Researcher: The target is biogenesis of lysosome-related organelles complex 1 subunit 7, from Cimicomorpha: MDPETGSTNTSLEDKTDDFCENPTRDSLAEGLMSVLKPTIDQLDERVRTTRVSQLELKQQLESLSEDLKNITYEQNSPLDLEVYSQKLLNSRHKITVVSNILQAAQGID

The starting minibinder is: MSDSSSSSDSGRSFVEIAEALERRGDGGDPPTLIVAYSLAIIETDRDRREVLRLLRRSGGRSADVLRRLLAVLRMIRENLVLLRDIAVIVERLA

A model of the two together, with the target as the first chain:
Amino acid sequence: MDPETGSTNTSLEDKTDDFCENPTRDSLAEGLMSVLKPTIDQLDERVRTTRVSQLELKQQLESLSEDLKNITYEQNSPLDLEVYSQKLLNSRHKITVVSNILQAAQGID
Amino acid sequence: MSDSSSSSDSGRSFVEIAEALERRGDGGDPPTLIVAYSLAIIETDRDRREVLRLLRRSGGRSADVLRRLLAVLRMIRENLVLLRDIAVIVERLA
């Protein structure tokens, strides 16, 4: 008994209002935005945090690249420095690709 | 260059997927990005294990540089997780 009473009135107004600008649609849009806003705010915070972290990462990579270069220059290390060089080059490539994908996903390019 | 001995045979590595997305210019859809970032995390964890192995055989300045490399790999992993979180949120909004 109770489920039928409320649905008939609401359904009719939703279907007839394409031409008449129903206030019920405006309330529905406001309700949808209030549900979406926390998720949009979470997204904005994650993007901001990621940008700060990427700047820090770029600085650390530049410092590390210089350290590895200096070790290679200064001495004939008993370690296989070619393995280190390949690991560093792969890491720098991953950072470059991650930065490019992040910018494309954000639409900032 | 071929990599016939790795599990990447059944799929492409993160770098290959990312370079293909850059060539296409369409930015990639969220499900594809989630897979790519997950693969990159796995590859980063493998790289971290290899660097730890090298660190056990190292001393002095070489060990210091390897510890710095481990810190950078941790930061790369954190960035990949953040990017994957972003892609998940974007997919939920779509």

Modeller: All structures and outcomes here are computed predictions, not laboratory measurements.

Researcher: Does L54R/S62E reduce the binder's affinity for the target?

Modeller: No, it raises the predicted affinity. On binder helix 2, L54 only grazes target V83, whereas arginine lies against target Y84, a ring that may suit its flat, charged tip. Position 62 on helix 3 stays peripheral, and binder E50 gains a salt bridge to target K87. Either substitution could be responsible, and both enter the incumbent, our running best.

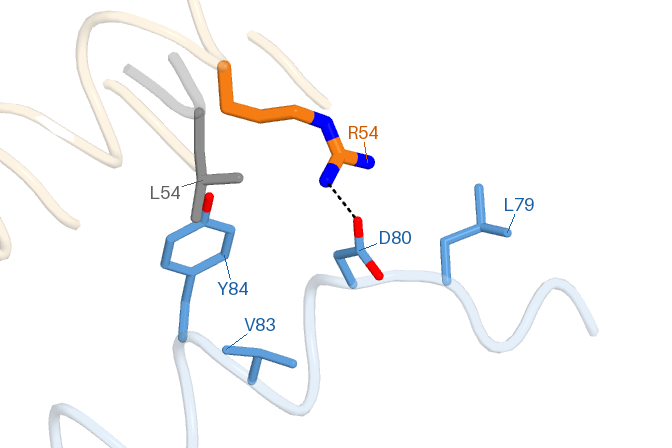
L54R beside target L79, D80, V83 and Y84, with the old side chain gray, the new one orange and target residues blue. Dashes in these pictures mark polar contacts in a single prediction; the text counts only contacts that most of the models share.

Researcher: Rate F14Y/R61T: helps, hurts, or neutral?

Modeller: Neutral in the prediction, so the incumbent stays. F14 on helix 1 rests against target K94 and V98, while tyrosine finds no lasting contact. Threonine on helix 3 gives up R61's salt bridge to target E74, and the binder shifts. The contacts don't explain why these losses cost so little.

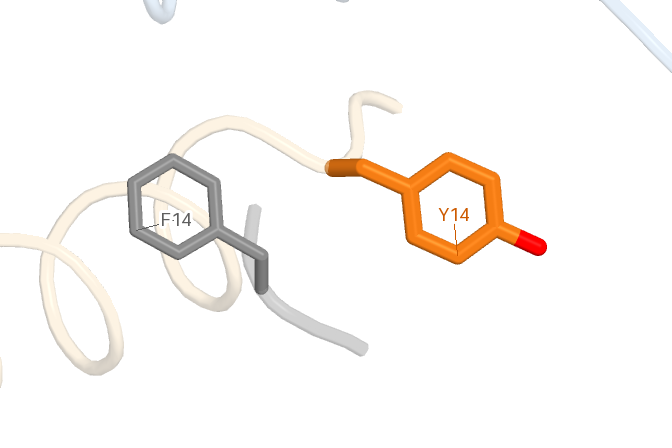
F14Y, with the old binder overlaid on the new pose and no target residue near enough to draw.

Researcher: Is binding worse or better with R61V/N79R?

Modeller: Worse, as modelled, and the pair is dropped. V61 still meets target I71 but loses the salt bridge. Midway along helix 3, R79 keeps asparagine's hydrogen bonds to target S53 and Q54 and adds one to the T50 backbone. Despite that gain, its bulk and charge may be awkward here.

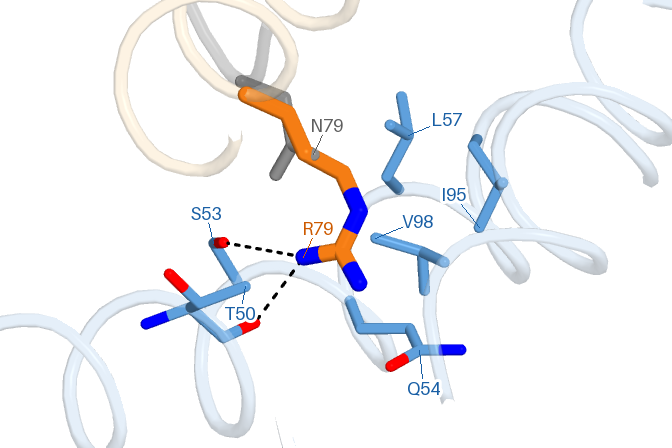
N79R among target T50, S53, Q54 and L57.

Researcher: Is the E43N/I89E variant a weaker or stronger partner?

Modeller: Weaker, the prediction suggests, so neither is kept. Uncharged N43 on helix 2 loses the salt bridge to target K94. Near the end of helix 3, E89 pairs with target R46 but surrenders isoleucine's packing against Q42 and L43. The new charge pair apparently cannot cover the losses.

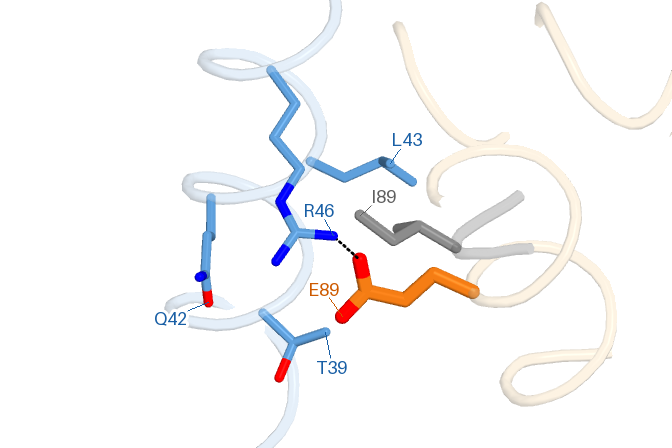
I89E near target T39, Q42, L43 and R46.

Researcher: What's the effect of V15I/E43T on binding?

Modeller: Negative, as computed, and the incumbent stands. V15 sits against target H93 and K94, but the larger isoleucine has no stable partner as the binder repositions. T43 also forfeits the bridge to target K94. Two setbacks now share that loss, suggesting the bridge matters, though neither isolates it.

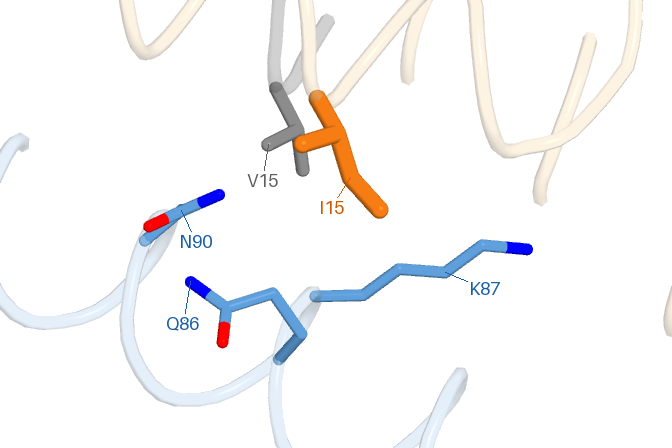
V15I near target Q86, K87 and N90, with the old binder overlaid on the new pose.

Researcher: Does V51I/R54K reduce affinity?

Modeller: No, predicted affinity stays about the same, and we keep the incumbent. On helix 2, position 51 meets target Y84 with either side chain, while K54 only brushes the ring that arginine lay against. Close packing from position 54 may therefore be dispensable.

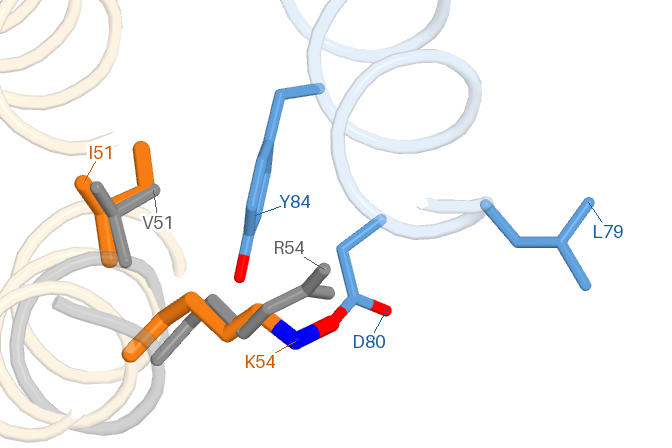
V51I/R54K beside target L79, D80 and Y84.

Researcher: How does A18L/D85E rate: helps, hurts, or neutral?

Modeller: It helps predicted binding, and both join the incumbent. On helix 1, A18 touches target V97, while the longer leucine reaches I101, plausibly covering more hydrophobic surface. On helix 3, E85 preserves aspartate's salt bridge to target R46 with a longer reach. This step cannot divide the credit.

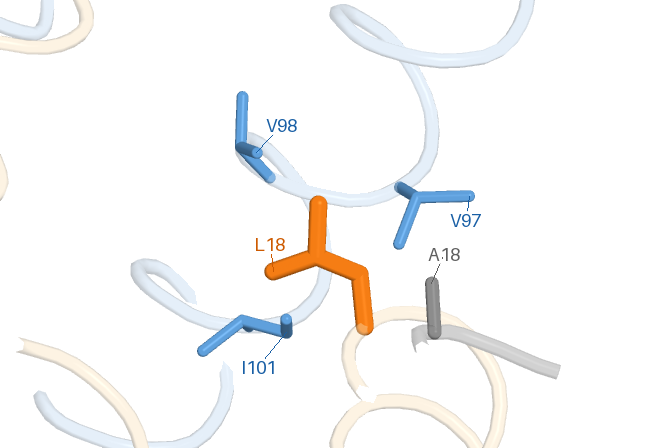
A18L beside target V97, V98 and I101.

Researcher: Is binding worse or better with L82Y/L93F?

Modeller: Far worse in the prediction, so both are discarded. On helix 3, L82 fits against target T50, which tyrosine merely skims. F93 adds target L36 to the existing T39 contact, but between the two sites, binder I86 and I89 each lose some packing. The rings may be too bulky for the helices to lie snugly together.

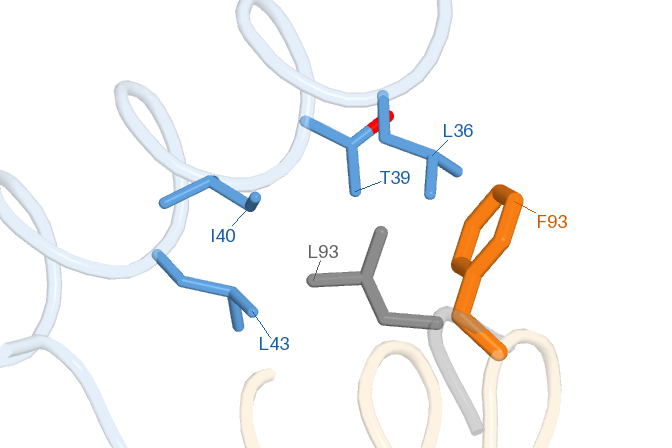
L93F near target L36, T39, I40 and L43.

Researcher: Does G27Y/E85L make a weaker or stronger partner?

Modeller: A much weaker one is predicted, and the incumbent holds. In a binder loop, Y27 settles onto target I101 and A104, which glycine hardly reaches. L85 still touches target R46 but cannot balance its charge. Losing that salt bridge or glycine's backbone flexibility could outweigh the added packing.

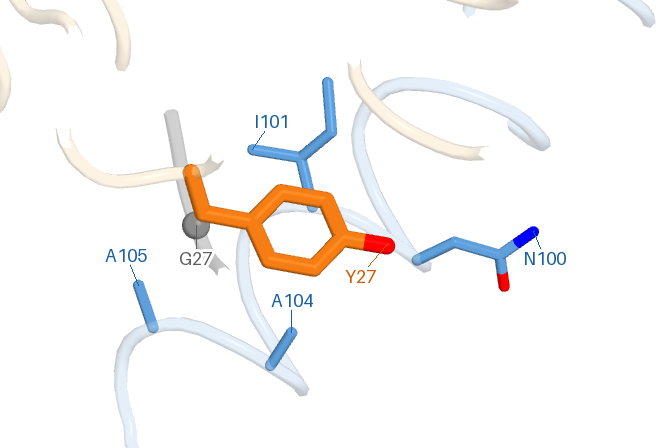
G27Y beside target N100, I101, A104 and A105.

Researcher: What does E22M/L33V do to binding?

Modeller: Negative, as modelled, so neither carries forward. On helix 1, methionine lies against target N100 and I101 but lacks E22's hydrogen bond to N100. On helix 2, the shorter V33 loses leucine's faint contact with target I101. The missing hydrogen bond is one plausible cause.

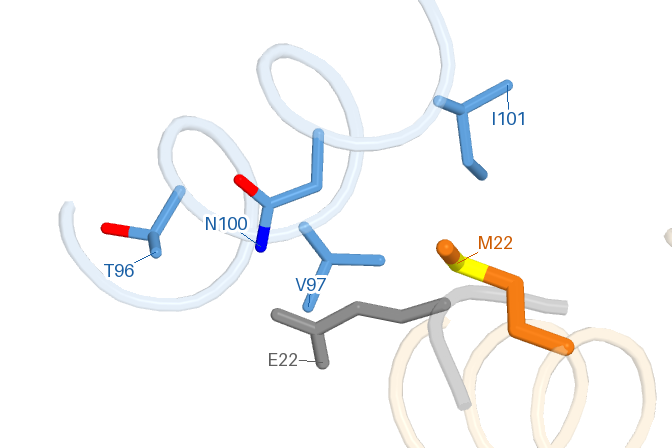
E22M near target T96, V97, N100 and I101.

Researcher: Does R61D/I76V reduce affinity?

Modeller: No, computed affinity is roughly unchanged, and the incumbent remains. D61 exchanges arginine's contacts with target I71 and E74 for a hydrogen bond to Q75. On helix 3, V76 loses target S91 but retains L57 and I95, perhaps the hydrophobic contacts that count.

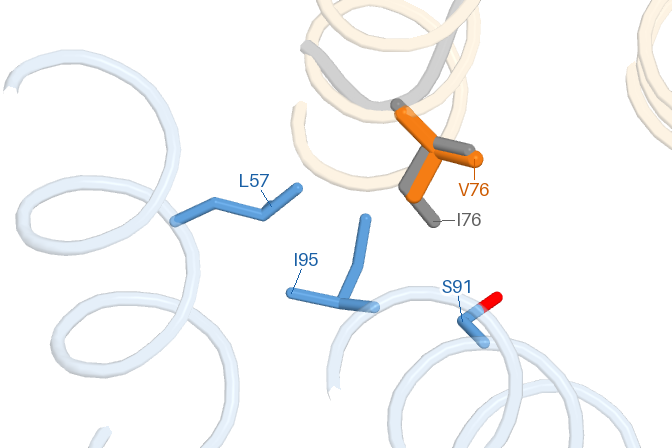
I76V among target L57, S91 and I95.

Researcher: Rate E22D/N79L: helps, hurts, or neutral?

Modeller: It hurts predicted binding badly and is dropped. No reliable bound arrangement emerges, so the new contacts are unknown. Leucine cannot make N79's side-chain hydrogen bonds to target S53 and Q54, and aspartate may be too short to reach target N100, but either explanation is an inference.

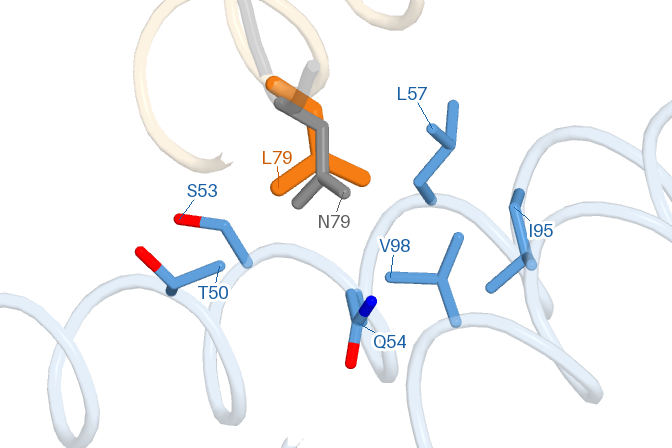
N79L with target T50, S53, Q54 and L57.

Researcher: Is binding worse or better with E22R/G27N?

Modeller: Much worse, by prediction, leaving the incumbent in place. R22 loses glutamate's hold on target V97 and N100, while N27, like glycine, only skirts the target. Every replacement of E22 so far accompanies a decline, which suggests glutamate suits this spot, although a second substitution is always present.

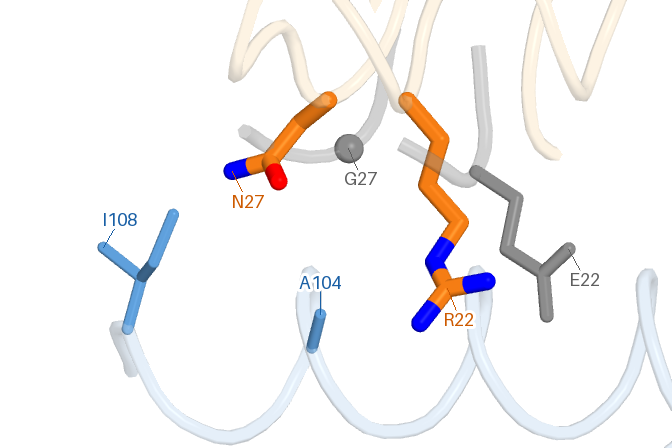
E22R/G27N near target A104 and I108, with the old binder overlaid on the new pose.

Researcher: Is the R61L/V90R variant a weaker or stronger partner?

Modeller: Stronger, it appears from the prediction, and it becomes the incumbent. L61 gives up the bridge to target E74 but remains against I71, a natural hydrophobic match. R90 meets target L43 as valine did, presumably through its hydrocarbon stem. No new contact explains the gain or singles out either substitution.

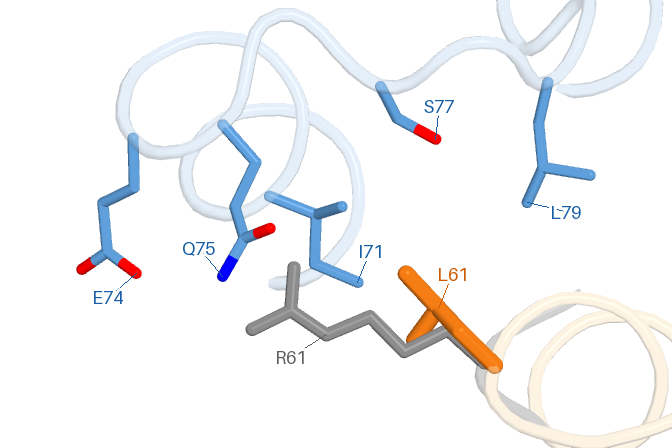
R61L near target I71, E74, Q75 and L79.

Researcher: What's the effect of E62K/L82F?

Modeller: Negative, and strongly so in the prediction, so we keep neither. K62 reverses the charge and loses glutamate's packing against target L79. F82 reaches target R46 and V47 as well as T50, yet binder E22, L66 and M75 each lose packing. As with tyrosine, a ring here may disturb the wider fit.

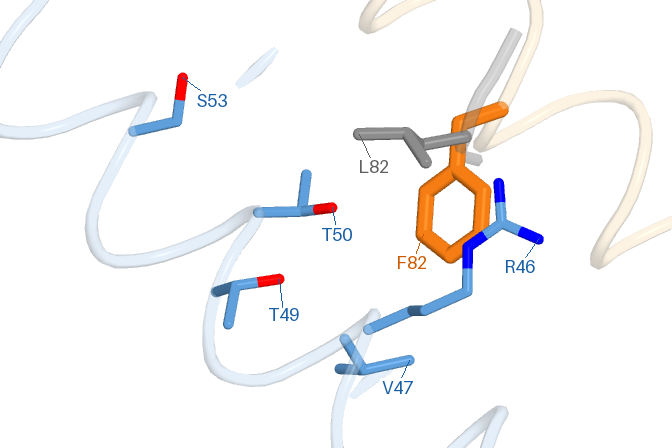
L82F among target R46, V47, T49, T50 and S53.

Researcher: Does I86L/I89T reduce affinity?

Modeller: Yes, predicted affinity falls sharply, and the incumbent stays. I86 nestles among target L43, R46, V47, T50 and L102, whereas leucine retains only L43. The smaller, more polar T89 loses target Q42. Leucine and isoleucine are the same size, so branching may matter at position 86.

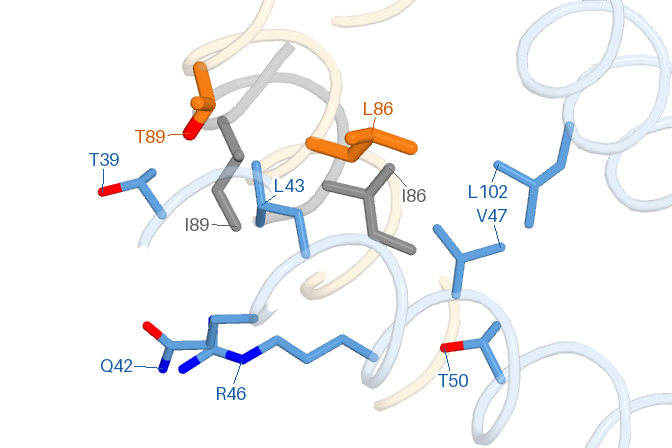
I86L/I89T beside target Q42, L43, R46, V47, T50 and L102.

Researcher: Which design is best overall?

Modeller: The one carrying A18L/L54R/R61L/S62E/D85E/V90R, which has a confidently modelled interface and is predicted to bind far better than the start: MSDSSSSSDSGRSFVEILEALERRGDGGDPPTLIVAYSLAIIETDRDRREVLRRLRRSGGLEADVLRRLLAVLRMIRENLVLLREIAVIRERLA

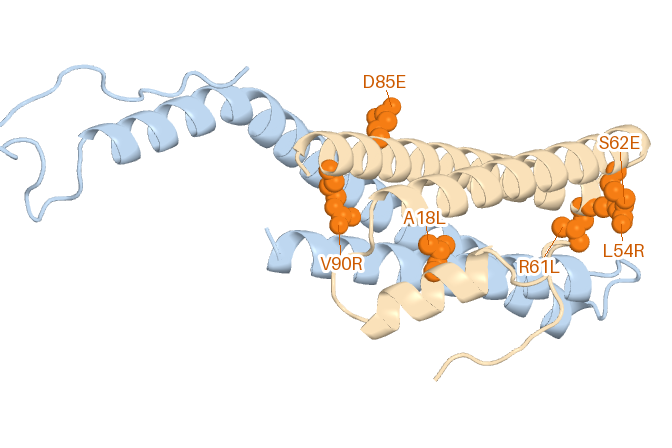
The final complex, with the target pale blue, the binder pale orange and side chains that differ from the start as orange spheres.

Researcher: What does this target want from a binder?

Modeller: The predictions favor a long hydrophobic stripe on binder helix 3, running from L61 against target I71, through V65, L69, V72 and I76, to L82, L83, I86, I89 and L93 along the target stretch from T50 to T39. A compact polar N79 interrupts it opposite target Q54, while L18 on helix 1 covers target I101. Around that core, they favor acidic binder residues: E43 for target K94, D47 and E50 for target K87, E85 for target R46, and E22 for a hydrogen bond to target N100.

Binder position 61 seems tolerant and does not appear to need its salt bridge. Since the substitutions come in pairs, the cautions are inferences, but the predictions disfavor rings at 82, leucine or arginine at 79, altered branching at 86, polar residues at 89, and replacing E22, G27 or E43.